# A Nanobody Against a Nucleotidyltransferase, One Substitution at a Time

Let us begin with a tyrosine. It sat in a loop of our target, a nucleotidyltransferase, and side chains from the nanobody's CDR1, framework and CDR3 gathered around it. All the structures here were computer models, and the effects on binding were predicted from them, never measured.

The target: MWELEQNEVLRDCISRFERLAIPYMLTGSMAMVYWAMPRTTTDIDIVVELTVEDAGDFIDAFSLDYYIPQDWVREAIRLRRMFNILNQNTIVKVDCIIRKDDDFHLNAFERRLRVNYTGDLELWIITKEDLILSKLDWARDTHSELQMRDVVGILRNGYDIEYVDFWASRVGLADMLAECRSLLRGE

The starting nanobody: EVQLLESGGGEVQPGGSLRLSCAASGFTFSKSEMSWYRQAPGKQREWVSVINSDGSTNYAESVKGRFTISRDNAKNTLYLQMSSLRAEDTAVYYCVRVAWYPNEESFFVELYWGQGTLVTVKP

The predicted pose of the binder on its target:
């Protein structure tokens, strides 16, 4: 099943990040699974603090059993862009998101939580509030119905309203947040 | 349009040999990373081998020493030489192109699959 393979690949990636002392934070749909009702998800999204000096060890750690864009990893780090790796056996995709340096992304990364995600897998995860904001940010240009529904799901479970309002206003997401709150009230 | 056409499958006795071929078109073959996968009846798909554009190779433990992946860039053809075949090697074998694409914010990988060729190792 996809969920079992994704958890196995997540465990494997986390193990390698921790061996390499690469700071990371689970985000996206698999973080949504932790904070809200479980759902089918397709991708693993992990924010990483990865430097050009780390690139060689990172590539070596993954190159035998993941498809990895070796020629592009250093450029992704320099430009603070995302790259994927793909587990060769399961074909589960892992999005490696280079942490952005603006105030919001630095704050969210510093606030990450150490949790028991499933069974015996401990990992660093984005907070519920920062996941709300992150999903709104991802939906800004695409207006994805799925991302908006995910946000409504998180809002239903209670959250730090003042914190979310503060950052939504600061980063220009207040209108989208209001839309999600309106959708929740119409349920 | 990417096309991957496998051939060379068939029936063989235990200990026998087969050579699989994959004719590739619709992309720059010489710059592509290529793989073989297989799927036995009722089993999950399994990675078999990869060959990079620079010719370097790697193999699943279950086939090391028995299978050899190679490429002929002049003919746009990927090969899998299989030797010392066993019953557990019975599967549909797939040629796979590993493609890397930049976009505005990332580099990502996609896999393109052939139709497969059946290899049966008789008991």
């Amino acid at each position: 099943m996809w969920e079992l393979e994704q958890n196995e690949v997540l465990r494997d990636c986390i193990s390698r990040f921790e061996r390499l002392a690469i700071p990371y934070m689970l985000t996206g749909s698999m973080a949504m699974v932790y904070w809200a009702m479980p759902r089918t998800t397709t991708d693993i999204d992990i924010v990483v603090e990865l430097t050009v000096e780390d690139a060689g060890d990172f590539i070596d750690a993954f190159s035998l059993d993941y498809y990895i864009p070796q020629d592009w990893v250093r450029e992704a780090i320099r430009l603070r862009r995302m790259f994927n790796i793909l587990n060769q056996n399961t074909i589960v995709k892992v999005d490696c998101i280079i942490r952005k340096d603006d105030d919001f992304h630095l704050n969210a990364f510093e606030r990450r939580l150490r949790v028991n995600y499933t069974g015996d897998l401990e990992l660093w995860i984005i907070t519920k509030e920062d996941l709300i904001l992150s999903k709104l940010d991802w939906a800004r240009d695409t207006h994805s119905e799925l991302q908006m529904r995910d946000v409504v799901g998180i809002l239903r479970n209670g959250y730090d309203i003042e914190y979310v309002d503060f950052w939504a206003s600061r980063v220009g997401l207040a209108d989208m947040l209001a839309e999600c709150r309106s959708l929740l009230r119409g349920e | 349009e990417v096309q991957l056409l496998e051939s060379g499958g068939g029936e063989v006795q235990p200990g026998g040999s087969l050579r699989l071929s994959c004719a590739a078109s619709g992309f720059t073959f010489s710059k592509s990373e290529m793989s073989w996968y297989r799927q036995a009846p009722g089993k999950q798909r399994e990675w078999v081998s990869v060959i990079n554009s620079d010719g370097s190779t790697n193999y699943a433990e279950s086939v090391k020493g028995r299978f050899t992946i190679s490429r002929d860039n002049a003919k746009n053809t990927l090969y899998l030489q299989m030797s010392s075949l066993r019953a557990e090697d019975t599967a549909v074998y797939y040629c796979v192109r590993v493609a890397w694409y930049p976009n505005e914010e990332s580099f990502f990988v996609e896999l393109y699959w052939g139709q497969g060729t059946l290899v049966t190792v008789k008991p």

Numbering runs sequentially along each chain, without an antibody scheme, and our tyrosine was the target's Tyr67. Nearby, CDR3 paired its backbone with a target strand at Met82 and Asn84. Each mutant carried one nanobody substitution and was compared with the current lead, initially the starting design.

## 1. E105R

E105R against the current lead was a tie in predicted binding. This CDR3 glutamate made a backbone-to-backbone hydrogen bond with the target's Met82, and arginine kept it. A main-chain contact would plausibly tolerate a reversal of charge. Glutamate stayed.

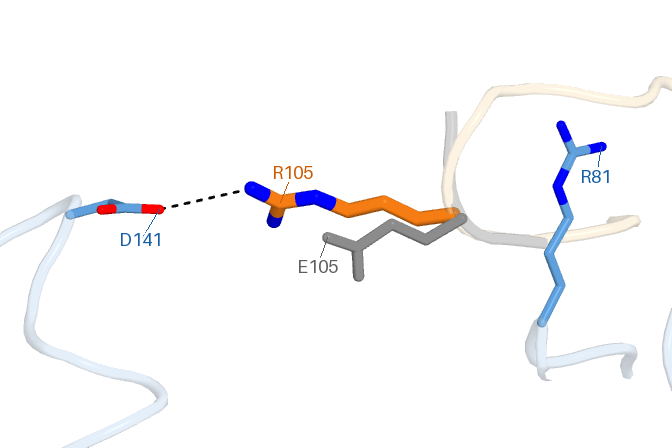
E105R, with the old side chain in gray, the new one in orange, and the target's Arg81 and Asp141 in blue. These views use one predicted model apiece and draw its polar contacts as dashes; the text counts only contacts that most of the models share.

## 2. W100Y

The mutant containing W100Y was predicted to bind more tightly and became the current lead. Both rings at this CDR3 position rested against the target's Tyr67, Ile68 and Pro69, but tyrosine added a hydrogen bond to the Ile68 backbone. The nanobody's Pro102 also met the target's Trp72, and its Phe107 reached the target's Glu75 and Ala76, so the benefit may have been spread along the loop.

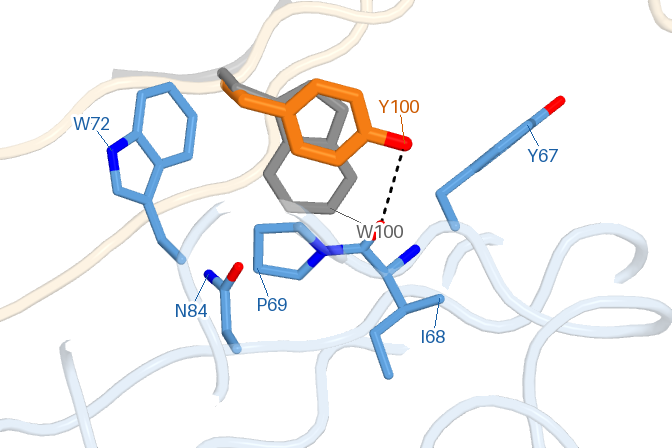
W100Y beside the target's Tyr67, Ile68, Pro69, Trp72 and Asn84.

## 3. Y100F

For Y100F, the computed verdict was neutral for binding. Removing the hydroxyl removed the hydrogen bond, and the ring now lay against the target's Pro69 and Trp72. That suggested the bond alone did not explain tyrosine's advantage. The current lead kept Tyr100.

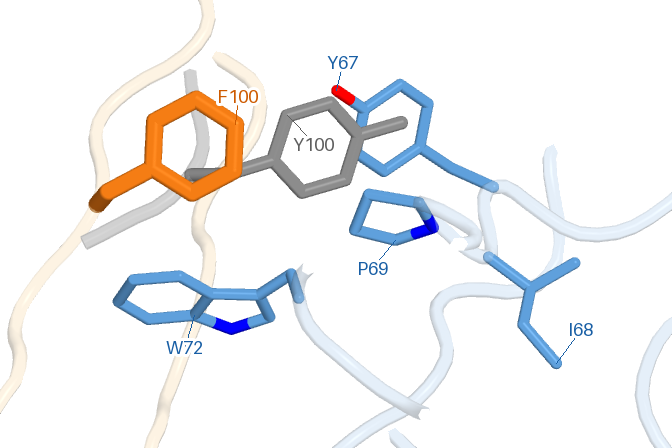
Y100F beside the target's Tyr67, Ile68, Pro69 and Trp72.

## 4. L111W

L111W and the current lead came out level in predicted binding. This CDR3 leucine touched the target's Tyr67, Leu86 and Ile91, and tryptophan exchanged Ile91 for Asn84 and Lys93. Meanwhile, the nanobody's Ser35 and Tyr37 lost their hydrogen bonds to the target's Tyr67, while its Glu33 gained one. Gains and losses may have cancelled, and leucine stayed.

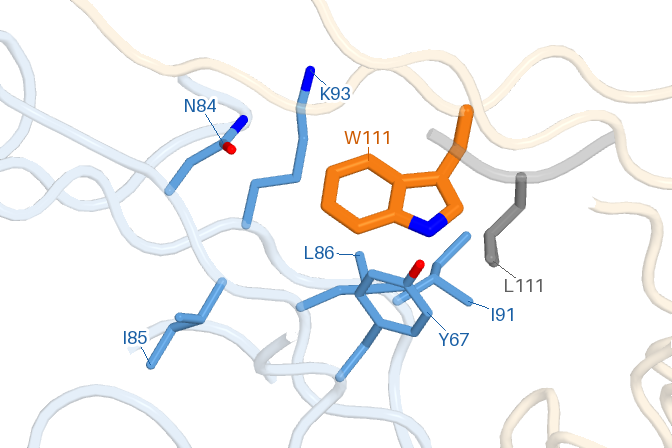
L111W among the target's Tyr67, Asn84, Leu86, Ile91 and Lys93.

## 5. S106G

With S106G, the nanobody was predicted to bind more tightly, and glycine was carried forward. The CDR3 serine had leaned on the target's Met82, whereas glycine only grazed Met82 and Arg81. The nanobody's Phe108 gained contact with the target's Asn84, although its Glu104 lost a hydrogen bond to the target's Arg81. The contacts gave no clear explanation, but perhaps glycine let the backbone settle more comfortably.

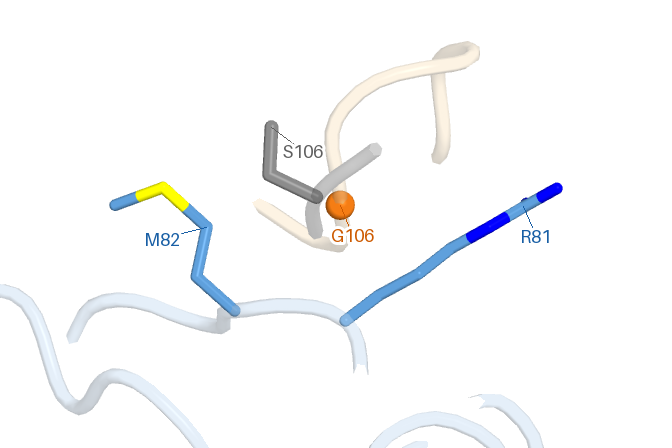
S106G beside the target's Arg81 and Met82.

## 6. F107L

The computed verdict on F107L was strongly destabilizing for binding. This CDR3 phenylalanine lay against the target's Trp72, Glu75, Ala76 and Arg81. Leucine kept the backbone pairing with the target's Met82 and Asn84, but its side chain reached only Pro69 and Trp72. Losing the ring's broad coverage probably contributed, and the mutant was dropped.

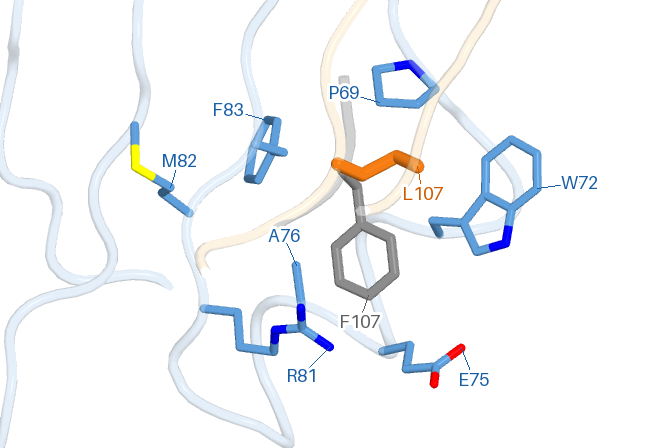
F107L among the target's Pro69, Trp72, Glu75, Ala76 and Arg81.

## 7. F107V

F107V against the current lead gave the predicted binding advantage to the mutant, which took over. Valine also gave up the ring's reach and kept the backbone pairing, but it nestled against the target's Phe83 as well as Pro69 and Trp72. Hydrogen bonds also returned from the nanobody's Tyr100 and Glu104 to the target's Ile68 and Arg81, respectively.

Why would valine differ so much from leucine? It branches at the beta carbon and favors an extended backbone, which may have suited a residue paired with a strand.

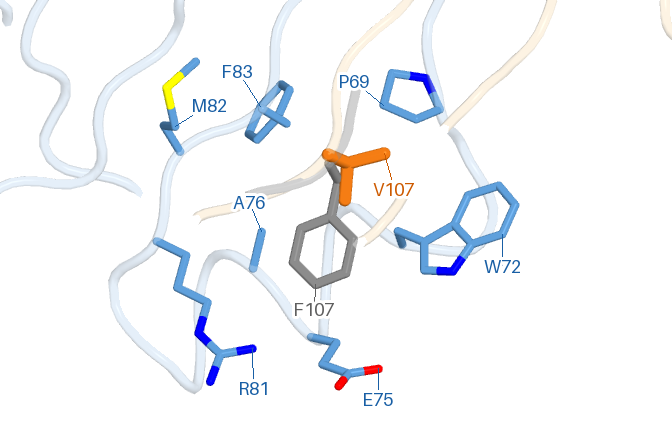
F107V among the target's Pro69, Trp72, Arg81, Met82 and Phe83.

## 8. E105F

The mutant containing E105F was predicted to bind with about the same tightness. Phenylalanine preserved the backbone hydrogen bond to the target's Met82, and its ring found no new partner. Glutamate remained.

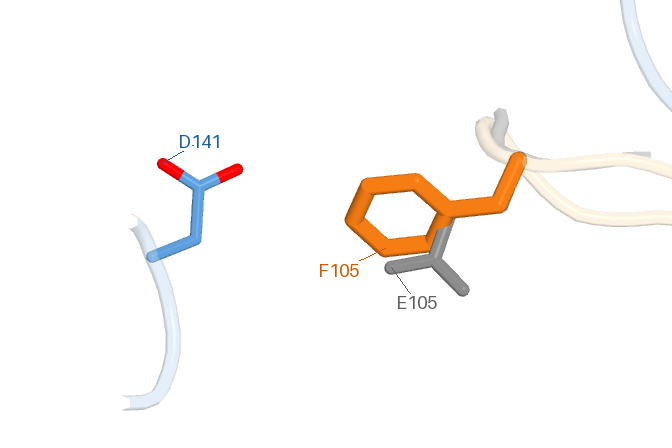
E105F with the target's Asp141.

## 9. E105Y

For E105Y, the modelled effect on binding was neutral. Once again, the only contact before or after was the main-chain bond to the target's Met82, so a hydroxyl on the ring apparently offered nothing. The current lead stood.

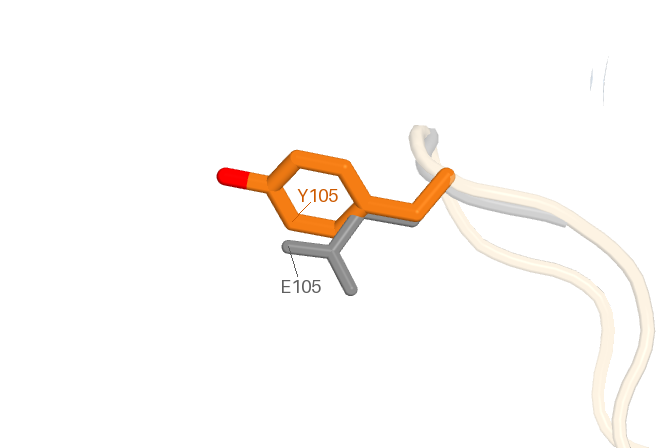
E105Y, with no target residue close enough to be drawn.

## 10. Y100W

Set against the current lead, Y100W had the advantage in predicted binding and was kept. Tryptophan gave up the hydrogen bond to the target's Ile68, but still covered Tyr67, Ile68, Pro69 and Trp72 and extended to Asn84.

Notice that this undid an earlier favorable substitution. In between, nanobody positions 106 and 107 had both become smaller, which may have changed how the larger ring fitted.

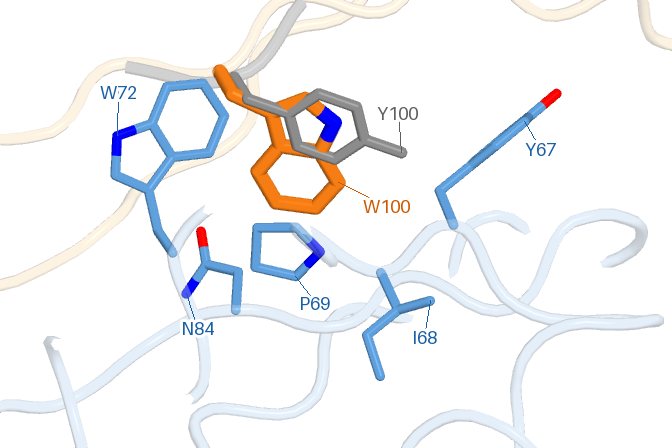
Y100W beside the target's Tyr67, Ile68, Pro69, Trp72 and Asn84.

## 11. E104D

With E104D, predicted binding was essentially unchanged. Both acids at this CDR3 position made a backbone hydrogen bond with the target's Arg81, so side-chain length seemed to matter little. Glutamate was retained.

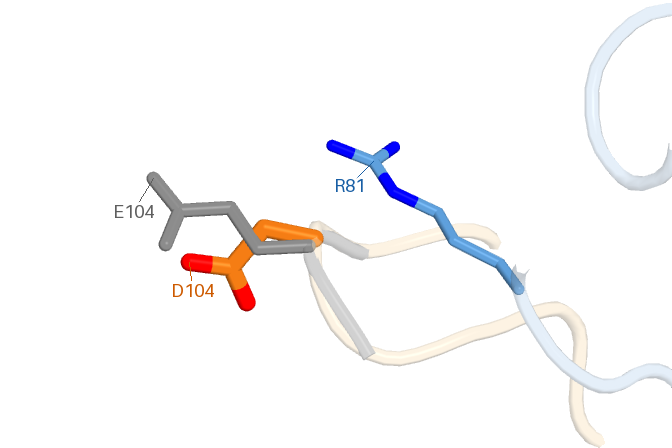
E104D beside the target's Arg81.

## 12. L111F

L111F was computed to destabilize binding. Phenylalanine kept leucine's contacts with the target's Leu86 and Ile91 and added Tyr67. In the nanobody framework, however, Tyr37 lost its packing against the target's Gln88, and Trp47 lost a backbone hydrogen bond with the target's Asn89. Since the larger tryptophan had tied earlier, these losses seemed a likelier cause than bulk alone. Leucine stayed.

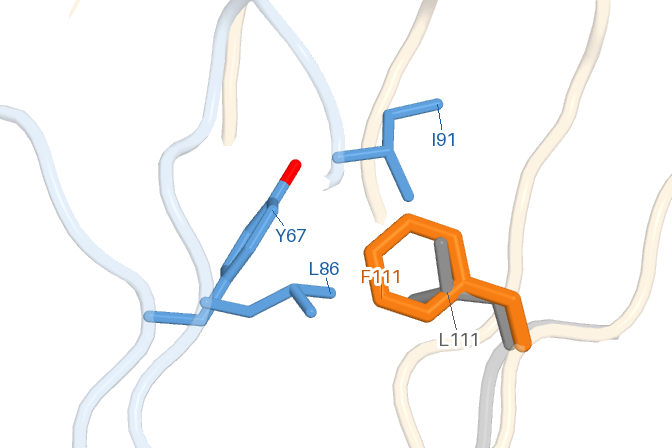
L111F among the target's Tyr67, Leu86 and Ile91.

## 13. N103L

N103L versus the current lead ended even in predicted binding. This CDR3 asparagine scarcely reached the target's Arg81, while leucine made a backbone hydrogen bond to it. The new side chain itself gained no contact, and the substitution was not kept.

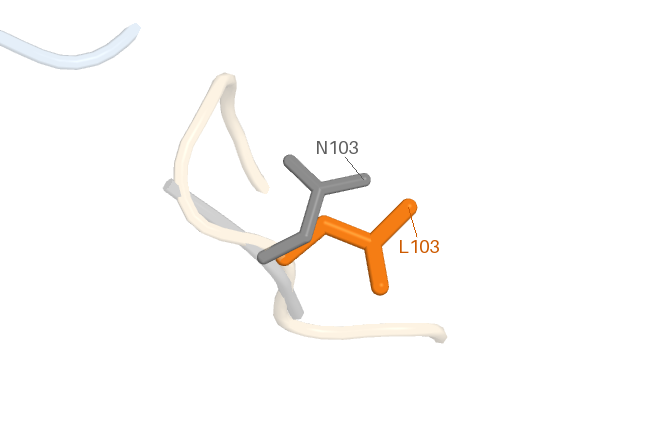
N103L, with no target residue near enough to appear.

## 14. V50H

The mutant carrying V50H was expected to bind about as tightly as the current lead. This CDR2 valine only brushed the target's Tyr67 and Gln88, whereas histidine settled against Tyr67. The cost of partly burying a polar ring may have offset that contact. Valine remained.

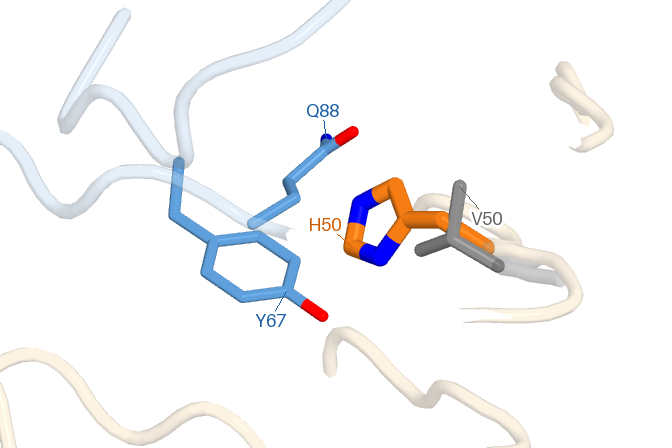
V50H beside the target's Tyr67 and Gln88.

## 15. V109H

For V109H, the predicted effect on binding was destabilizing. This CDR3 valine lay across the target's Asn84, Leu86 and Lys93. Histidine kept the backbone hydrogen bond to Asn84 and added another bond there, but no longer packed against that residue. The nanobody's Trp47 also lost its bond to the target's Asn89. A compact nonpolar side chain seemed to suit this strand surface better, and valine stayed.

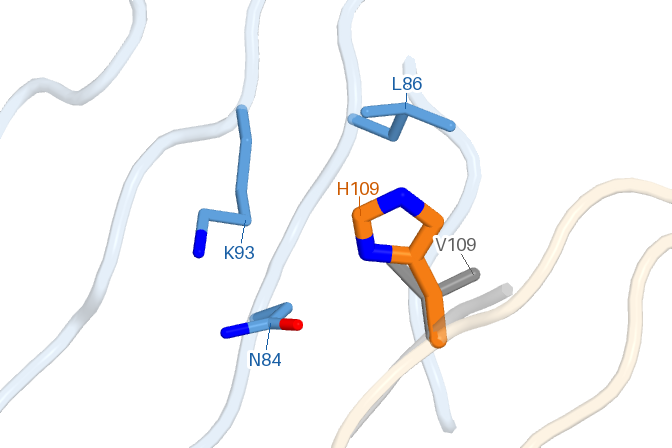
V109H among the target's Asn84, Leu86 and Lys93.

## 16. E105D

Between E105D and the current lead, predicted binding was a tie. By now the glutamate only skimmed the target's Arg81 and Met82, and aspartate did the same. There was presumably little for a shorter acid to alter, and it was not adopted.

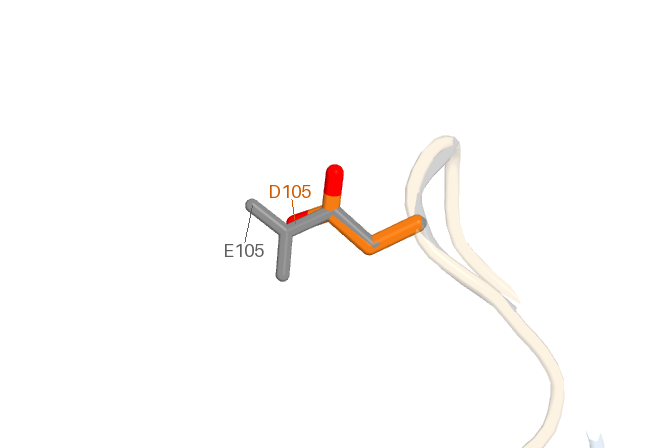
E105D, with no target residue close enough to be shown.

## 17. G106V

With G106V, the nanobody was predicted to bind far more loosely. Valine pressed against the target's Met82, which glycine had hardly touched, while the nanobody's Phe108 lost its own contact with that methionine. Valine may have crowded the loop or resisted a backbone shape open to glycine, which would also fit glycine's advantage over serine. Glycine stayed.

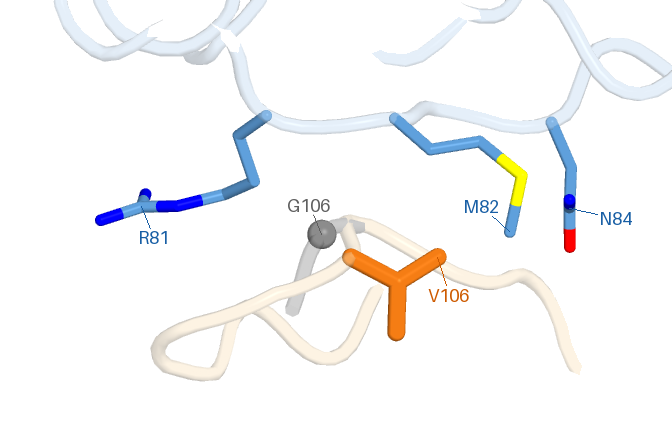
G106V beside the target's Arg81, Met82 and Asn84.

## The final design and what the target favored

The best design overall came from mutant 10. It differed from the start by S106G/F107V, was predicted to bind far better, and had a confidently modelled interface.

Its sequence: EVQLLESGGGEVQPGGSLRLSCAASGFTFSKSEMSWYRQAPGKQREWVSVINSDGSTNYAESVKGRFTISRDNAKNTLYLQMSSLRAEDTAVYYCVRVAWYPNEEGVFVELYWGQGTLVTVKP

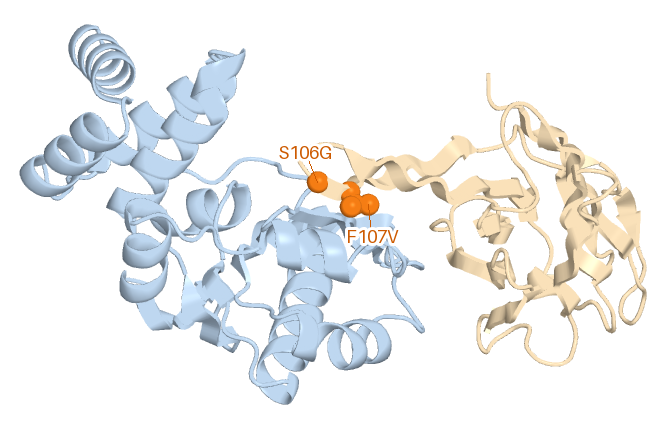
The whole final complex, with the target pale blue, the nanobody pale orange, and side chains that differ from the start as orange spheres.

So what did the predictions favor? The nanobody surrounded the target's Tyr67, with hydrogen bonds from Ser35 and Tyr37 and packing from Glu33, Tyr37, Val98 and Trp100. Of those, only position 100 was varied, and the preferred aromatic ring depended on the rest of the loop.

Along the target's strand, the predictions favored backbone pairing with Met82 and Asn84, supported in the nanobody by glycine at 106, beta-branched valines at 107 and 109, and leucine at 111. They were indifferent to the substitutions tried at 50 and 103 to 105. They argued against valine at 106 and leucine at 107 most strongly, and also against histidine at 109 and phenylalanine at 111.